# Mutants of a nanobody against ribosomal protein L7/L12

Target, 50S ribosomal protein L7/L12 from Oscillatoria sp. FACHB-1407 (possibly a single domain): MERKLDLILEHLGIQLDATEFDVILAEVPPTHKISVIKTVRELTSLRLKDAKELVESAPVLLQTRSPLEKATTIKRHLEEAGAIVTITPHL

Starting binder, a 117-residue nanobody: QVQLVESGGGLVQAGDSLRLSCAASGRISRINAMGWFRQAPGKERERVASIQLFGGDTDYADSVKGRFTISRDNAKRTLYLQMNTLKPEDTAVYYCAAVSRTRRKYWGQGTQVTVSS

Backbone model:
């Protein structure tokens, strides 16, 4: 395995307890797509094209190794816009 | 796919500041995290700083905490590293890196930073 990839993965692996979480955009119903794209742009400042591509790539990992509070806040904003968001422990 | 191009390196004196930039192009919507790595002669490449897409969560190597600041401007598709209070020990080739949601990594070709005493 390449050393460069190992450094990023090593950082993630150091925090293998249940105190860190991944946030996954699991699904965006078509009727909520525009609202979810708007929310993604508000949270990330992505250009419209990039936010649209991100939303259309669901299911997609949005954030990794987040404290539960931050993961829950991201999930709440996106679900208020109509997305389905999953939080899983980062192992 | 994703291309990363670093700029802003150079020769400076100890105590100076320098700002590195990394321009990203291609399918950047697939990237969930970006970071800076460095490799000094005879040493292994090490993580300097990283930043996530949502929430802007940052992390730093102990050796640069308080001196370096990572930031990203997603509208400009650009990653930055502000390096203050540079030391000769910071001399290295600095690499921009990006990690996709499938854990694939993309690397720039690097920019040299040389800090003389």
């Amino acid at each position: 395995m390449e050393r460069k990839l190992d450094l990023i993965l090593e950082h993630l692996g150091i925090q293998l307890d249940a105190t860190e979480f991944d946030v996954i955009l699991a699904e965006v119903p078509p009727t909520h797509k525009i609202s979810v794209i708007k929310t993604v742009r508000e949270l990330t400042s992505l250009r419209l094209k990039d936010a649209k591509e991100l939303v259309e790539s669901a299911p997609v990992l949005l954030q990794t190794r987040s404290p539960l509070e931050k993961a829950t806040t991201i999930k709440r904003h996106l679900e208020e816009a109509g997305a389905i968001v999953t939080i899983t422990p980062h192992l | 796919q994703v291309q990363l191009v670093e700029s802003g390196g150079g020769l400076v004196q100890a105590g100076d500041s320098l700002r590195l930039s990394c321009a990203a192009s291609g399918r950047i919507s697939r990237i969930n995290a970006m970071g800076w790595f460095r490799q000094a002669p005879g040493k292994e490449r090490e993580r300097v700083a990283s930043i996530q897409l949502f929430g802007g969560d940052t992390d730093y190597a102990d050796s640069v905490k308080g001196r370096f600041t990572i930031s990203r401007d997603n509208a400009k598709r650009t990653l930055y590293l502000q390096m203050n209070t540079l030391k000769p020990e910071d001399t290295a080739v600095y690499y921009c890196a990006a990690v996709s949601r499938t854990r694939r990594k993309y690397w720039g070709q690097g920019t040299q930073v040389t800090v003389s005493s």

The site spans helices, strands and loops of the target. At the start, the binder's CDR2 lies against target Leu43, Thr44, Leu46, Leu62, Gln63, Lys70 and Ile74. CDR1 meets target Asp50 and Glu53, CDR3 meets Val60 and Leu61, and the framework holds the stretch from Thr44 to Arg47. Numbering is sequential along each chain, with no antibody scheme applied.

All structures and binding outcomes here are computed, and none is measured. Each mutant is made from, and compared with, the best design so far, called the incumbent. Mutations always refer to the binder.

## G55L+T102I

The calculation favors G55L+T102I, which becomes the incumbent. In CDR2, Gly55 only grazes target Gln63, whereas Leu55 packs against target Lys70, Thr73 and Ile74 and forms a backbone hydrogen bond with Leu43. Position 102 in CDR3 makes no lasting contact as either residue. The added nonpolar packing is the likelier cause, although neither mutation is tested alone.

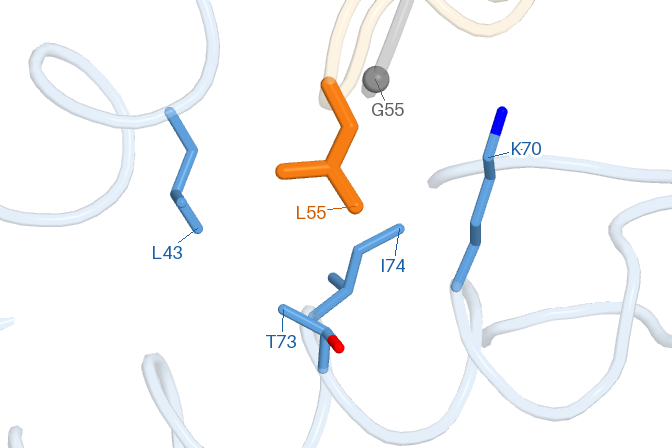
G55L beside target Leu43, Lys70, Thr73 and Ile74, with the old side chain gray, the new one orange and target residues blue. In every panel, a dashed line is a polar contact in that particular model; the text counts only contacts that most of the models share.

## D57V

With D57V the modelled interaction gets weaker, and the incumbent stays. Asp57 in CDR2 packs against target Lys70 and forms a salt bridge with it. Val57 instead meets target Leu61, in a different pose. Valine cannot pair with a charge, which suggests that the carboxylate helps orient the binder.

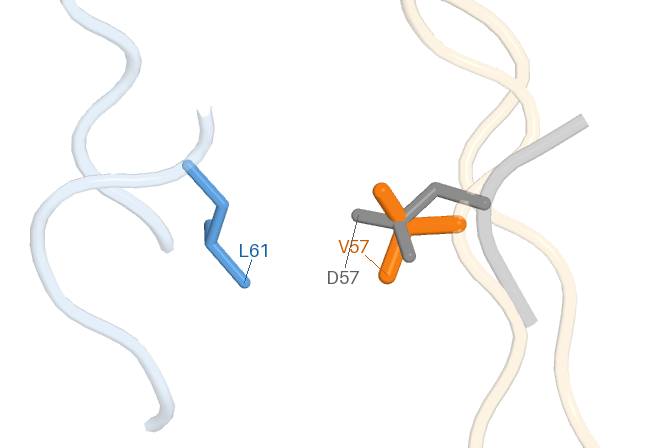
D57V near target Leu61, with the old binder superimposed on the new pose.

## R101T

R101T is predicted to be advantageous and is carried forward. Thr101 in CDR3 packs against target Val60, as arginine does. Binder Arg103 gains contact with target Leu61, while binder Ile28 loses its packing on Asp50. A compact side chain may suffice on this nonpolar strand and leave room for Arg103.

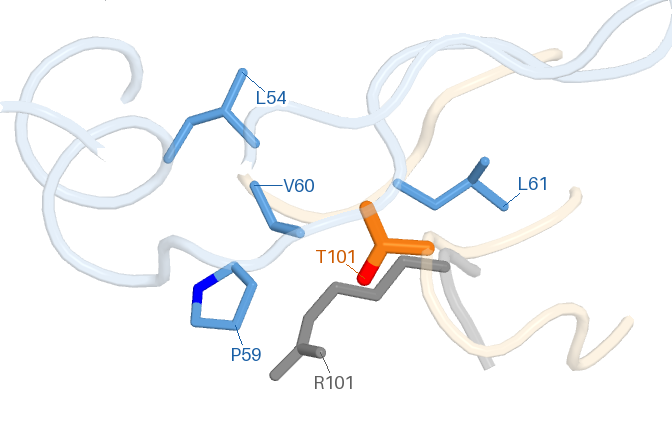
R101T with target Leu54, Pro59, Val60 and Leu61.

## Q52Y

Q52Y is disfavored by the calculation and is not kept. Both CDR2 side chains pack against target Gln63, but the hydrogen bond to the target backbone moves from Thr64 to Arg65. So similar a set of contacts does not explain the decline.

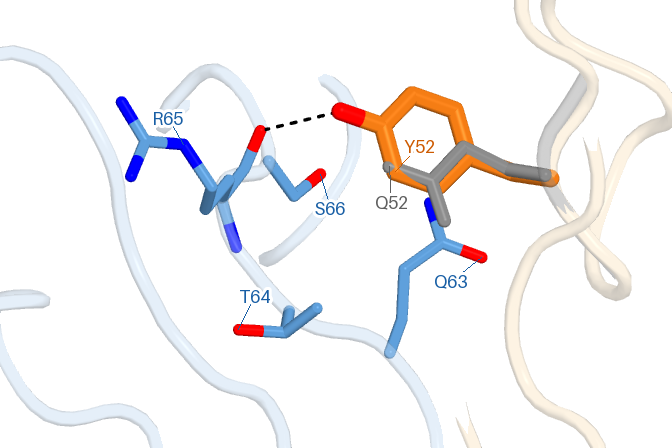
Q52Y with target Gln63, Thr64, Arg65 and Ser66.

## N32D+F54L+L55V

N32D+F54L+L55V is predicted to be severely damaging and is dropped. It yields no reliable pose, so its contacts are unknown. In the incumbent, Phe54 rests on target Leu43, Thr44, Leu54, Leu62 and Ile74, with binder Leu55 alongside. Shrinking both may underfill this hydrophobic patch, though the new charge at CDR1 position 32 could also contribute.

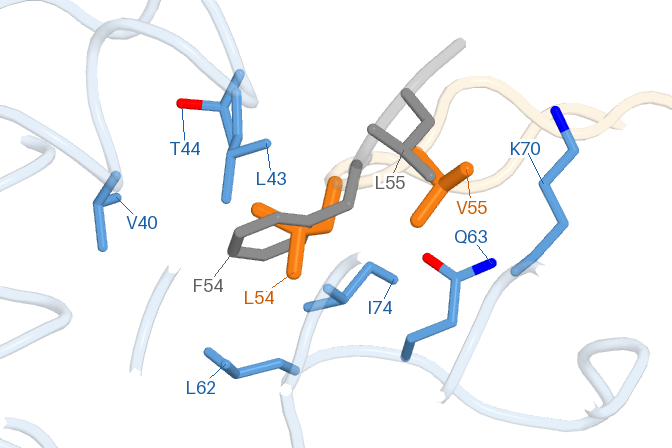
F54L and L55V with target Val40, Leu43, Thr44, Leu62, Gln63, Lys70 and Ile74.

## Q52P+L53F+D57L

The calculation strongly disfavors Q52P+L53F+D57L, and the incumbent remains. No pose can be assigned with confidence. The replaced CDR2 residues supply a hydrogen bond to target Thr64, packing on Thr44 and Leu46, and the salt bridge to Lys70. Proline may also distort the loop, but these effects cannot be separated.

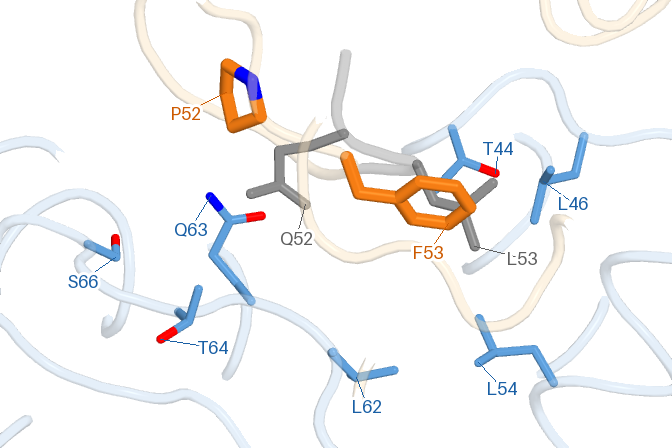
L53F and Q52P with target Thr44, Leu46, Leu54, Leu62, Gln63, Thr64 and Ser66.

## N32I

N32I is predicted to be tolerated, with essentially no change, and is not adopted. Asn32 only brushes target Leu61, Leu62 and Gln63, whereas Ile32 packs against them. Binder Phe54 gains target Val40, and binder Thr101 gains a backbone hydrogen bond with Leu61. These gains may be offset by the loss of Phe54's hydrogen bond to target Gln63 and of packing on target Lys70 and Leu46.

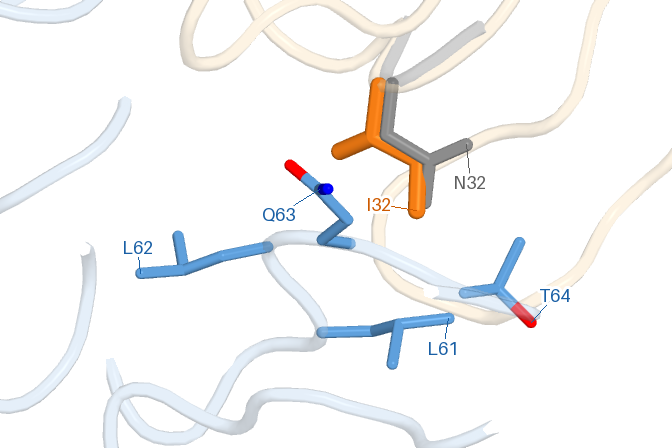
N32I with target Leu61, Leu62, Gln63 and Thr64.

## R30Y+L53G

The modelled interaction gets much weaker with R30Y+L53G, which is discarded. Tyr30 in CDR1 packs against target Ser57, which arginine only skims, but Gly53 gives up the leucine's contacts with target Thr44 and Leu46. Nearby, binder Gln52 rearranges its contacts and Phe54 leaves target Leu43. Removing a side chain and adding flexibility plausibly unsettles CDR2, although Tyr30 may share the responsibility.

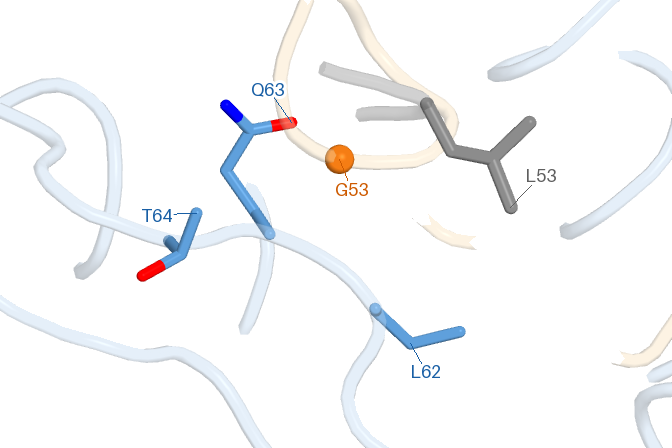
L53G near target Leu62, Gln63 and Thr64, with the old binder superimposed on the new pose.

## I28Y

I28Y is strongly favored by the calculation and becomes the incumbent. Ile28 in CDR1 hardly reaches target Asp50, whereas Tyr28 packs against both Asp50 and Leu46. Binder Ser29 also gains packing on target Glu53 and Leu54. The longer aromatic side chain appears to span a gap, and its ring and hydroxyl suit a surface where nonpolar and charged residues adjoin.

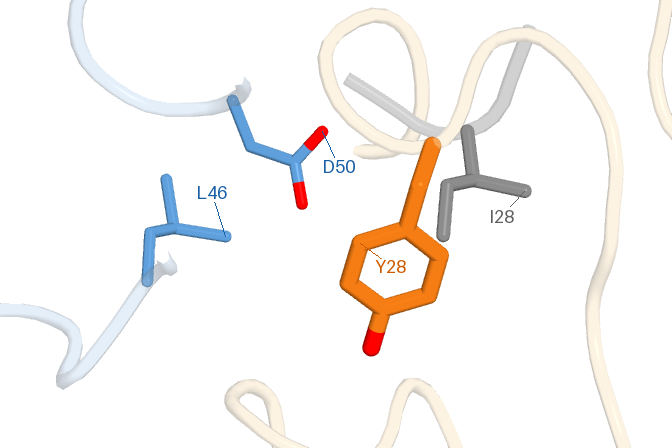
I28Y with target Leu46 and Asp50.

## L55G+R103G

L55G+R103G weakens the modelled interaction and is set aside. Gly55 only grazes target Leu43, losing the backbone hydrogen bond there and the packing on Lys70, Thr73 and Ile74. In CDR3, Gly103 forfeits the arginine's salt bridge to target Asp22, hydrogen bond to Thr64 and packing on Leu61. Either loss could account for the result.

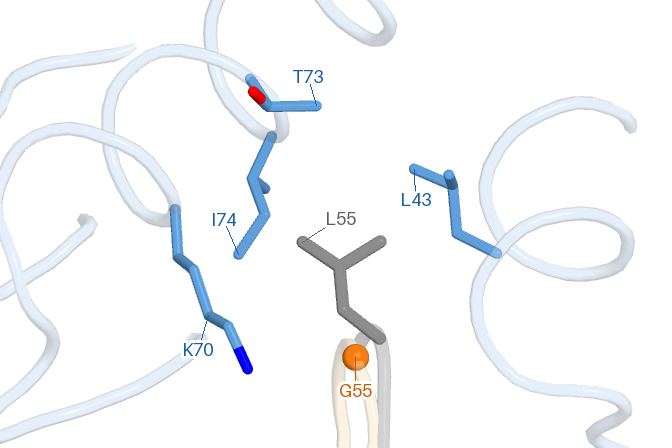
L55G with target Leu43, Lys70, Thr73 and Ile74.

## L53V

The calculation disfavors L53V, so leucine stays. Val53 keeps the contact with target Thr44 but loses Leu46. Valine is also hydrophobic, so the likely shortcoming is its reach.

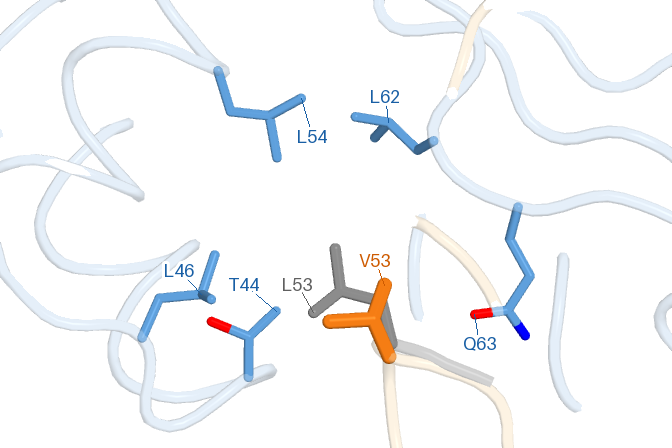
L53V with target Thr44, Leu46, Leu54, Leu62 and Gln63.

## L53D

L53D is predicted to be highly damaging and is not retained. Like valine, Asp53 touches target Thr44 but not Leu46. In addition, binder Ser29 loses packing on target Glu53 and Leu54, and binder Leu55 loses its backbone hydrogen bond with Leu43. Placing a charge against this largely nonpolar surface probably adds a desolvation cost to the lost reach.

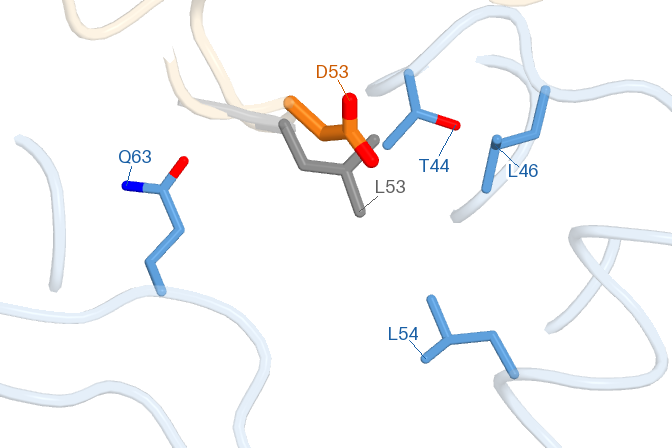
L53D with target Thr44, Leu46, Leu54 and Gln63.

## D57W

For D57W the modelled interaction gets weaker, leaving the incumbent in place. Trp57 packs against target Pro67 and Lys70 but cannot form the salt bridge. Taken with D57V, this suggests that nonpolar contact is a poor substitute for an acidic group here.

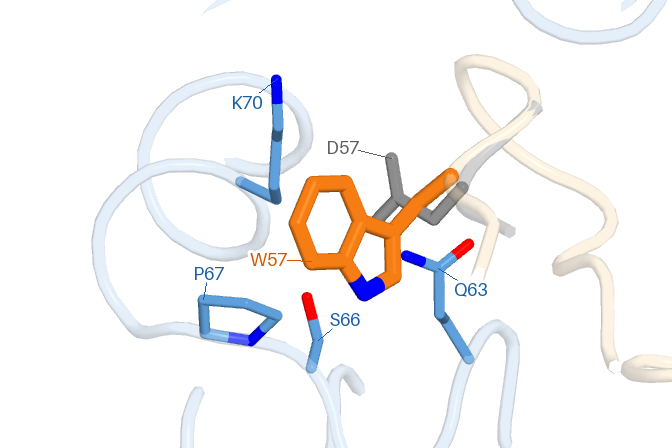
D57W with target Gln63, Ser66, Pro67 and Lys70.

## Y28T+R30H+L55F

Y28T+R30H+L55F is heavily disfavored by the calculation and is dropped. The pose shifts: Thr28 has no stable contact, and binder Ser29 leaves target Asp50 and Glu53, while His30 hydrogen-bonds to Glu53. Phe55 keeps target Ile74 but trades Lys70 and Thr73 for packing on Leu43, Thr44, Leu62 and Gln63. Losing Tyr28 probably matters, given its earlier benefit, and the bulkier Phe55 may displace CDR2.

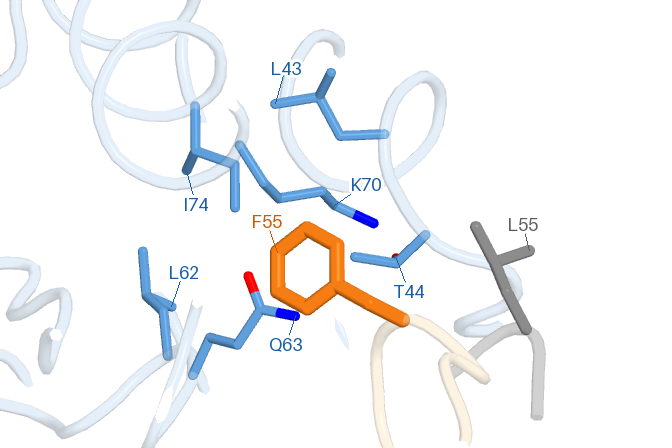
L55F near target Leu43, Thr44, Leu62, Gln63, Lys70 and Ile74, with the old binder superimposed on the new pose.

## S29N+R30W+D57L

S29N+R30W+D57L makes the modelled interaction far weaker and is not kept. Asn29 retains only target Asp50, losing the serine's hydrogen bond to Glu53 and its packing on Glu53 and Leu54. Trp30 finds no steady partner, and binder Tyr28 loses Asp50. Leu57 touches target Lys70 without a salt bridge. Losses in both CDR1 and CDR2 may add up.

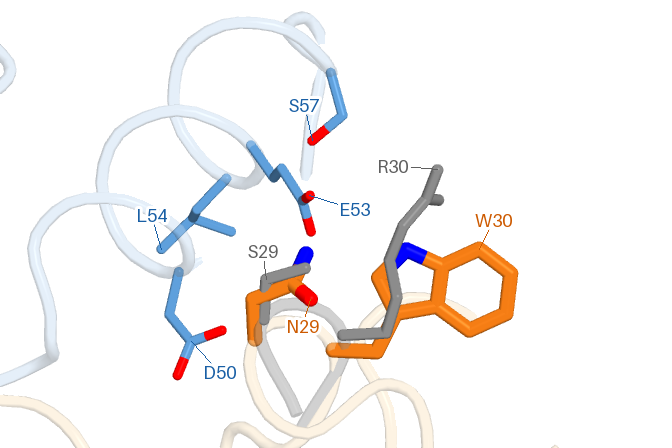
S29N and R30W with target Asp50, Glu53, Leu54 and Ser57.

## I31L+N32I+Q52Y

The calculation favors I31L+N32I+Q52Y, making it the incumbent. Position 31 has no lasting contact before or after. Ile32 extends the asparagine's packing on target Leu62 to Leu61 and Thr64. Tyr52 keeps the glutamine's contacts and adds packing on target Thr64 and a hydrogen bond to the Arg65 backbone. Binder Phe54 gains target Leu78 and Leu55 gains packing on Leu43, while Ser29 and Leu53 lose some packing.

On an earlier incumbent, N32I alone is neutral and Q52Y alone is disfavored. The benefit may therefore depend on their combination, on Leu31 or on the presence of Tyr28.

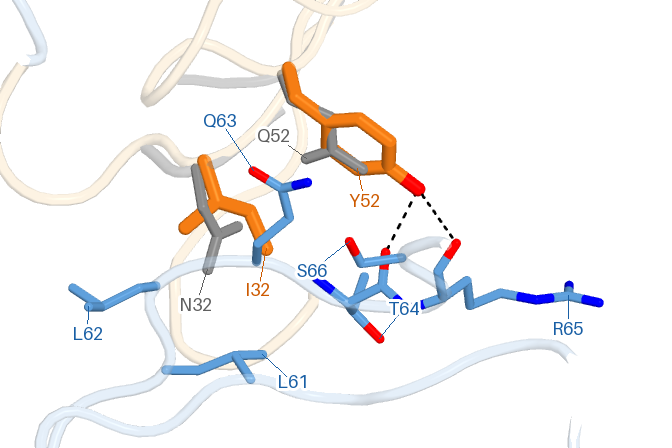
Q52Y and N32I with target Leu61, Leu62, Gln63, Thr64, Arg65 and Ser66.

## Y52G+F54L+R103P

Y52G+F54L+R103P is predicted to be very damaging and is discarded. Gly52 loses the hydrogen bonds to the target backbone. The leucine at binder position 54 keeps target Leu62 and Ile74 and meets Gln63, but misses Leu43, Thr44 and Leu78. Pro103 has no stable contact, so the salt bridge to target Asp22 disappears. With several anchors reduced together, no single cause can be assigned.

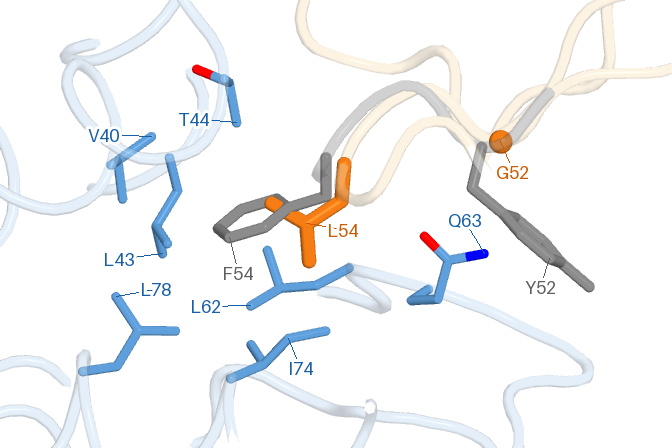
F54L and Y52G with target Val40, Leu43, Thr44, Leu62, Gln63, Ile74 and Leu78.

## Y28V+Y52Q+T101Y

The modelled interaction gets markedly weaker with Y28V+Y52Q+T101Y, and the incumbent holds. Val28 loses target Leu46 and only skims Asp50, while Gln52 lacks the hydrogen bond to Arg65. Tyr101 adds target Ser57 and Leu61 to Val60, but binder Phe54 loses target Leu78 and framework Ala75 loses its backbone hydrogen bond with Ser45. The result fits a need for reach at position 28, without isolating it.

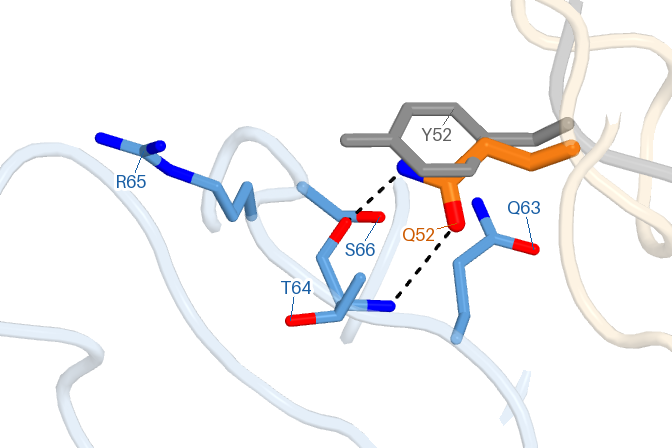
Y52Q with target Gln63, Thr64, Arg65 and Ser66.

## I32Y

The calculation strongly disfavors I32Y, so isoleucine stays. Tyr32 keeps target Leu61 and Thr64 but loses Leu62. Binder Tyr52 loses its hydrogen bond to target Arg65, Phe54 loses Leu78 and Leu55 loses Thr73, although binder Asp57 regains its salt bridge with Lys70. The ring may be too large for a space that accepts asparagine or isoleucine, nudging CDR2 out of place.

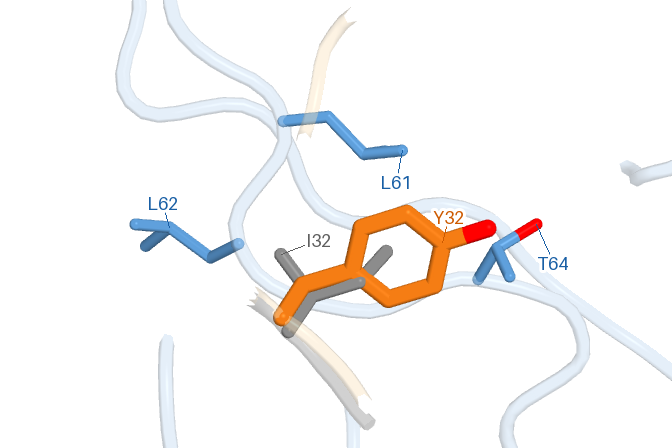
I32Y with target Leu61, Leu62 and Thr64.

## The final design

The best design overall carries I28Y+I31L+N32I+Q52Y+G55L+R101T+T102I. Its interface is modelled with confidence, and its predicted interaction is far stronger than that of the starting binder.

Final sequence: QVQLVESGGGLVQAGDSLRLSCAASGRYSRLIAMGWFRQAPGKERERVASIYLFLGDTDYADSVKGRFTISRDNAKRTLYLQMNTLKPEDTAVYYCAAVSTIRRKYWGQGTQVTVSS

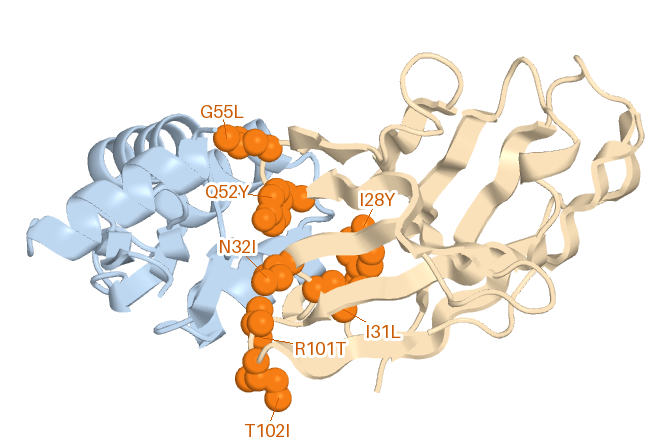
The final complex, with the target pale blue, the binder pale orange and side chains that differ from the start as orange spheres.

## What the target wants from a binder

The predictions favor large hydrophobic side chains in CDR2, with Phe54 and Leu55 covering target Leu43, Thr44, Leu62, Thr73, Ile74 and Leu78, although neither position is varied alone. Leucine is preferred at binder position 53, even though its direct packing fades in the final model.

The clearest single gain is binder Tyr28, which reaches target Leu46 and Asp50. Along target residues 60 to 65, the calculation favors compact Thr101 and, as part of a combination, Ile32 with Tyr52.

Polar groups complete the modelled interface. Binder Ser29 hydrogen-bonds to target Glu53, Asp57 hydrogen-bonds to Gln63 beside Lys70, and Arg103 pairs with Asp22. Framework Asn74 and Ala75 hydrogen-bond to the target from Thr44 to Arg47, and framework Arg77 pairs with target Asp50. These framework residues are never mutated, so their importance is untested.

The predictions argue against a shorter or acidic side chain at binder position 53, a nonpolar replacement for Asp57 and tyrosine at position 32. Combinations that shrink Tyr28 or Phe54 also fare poorly.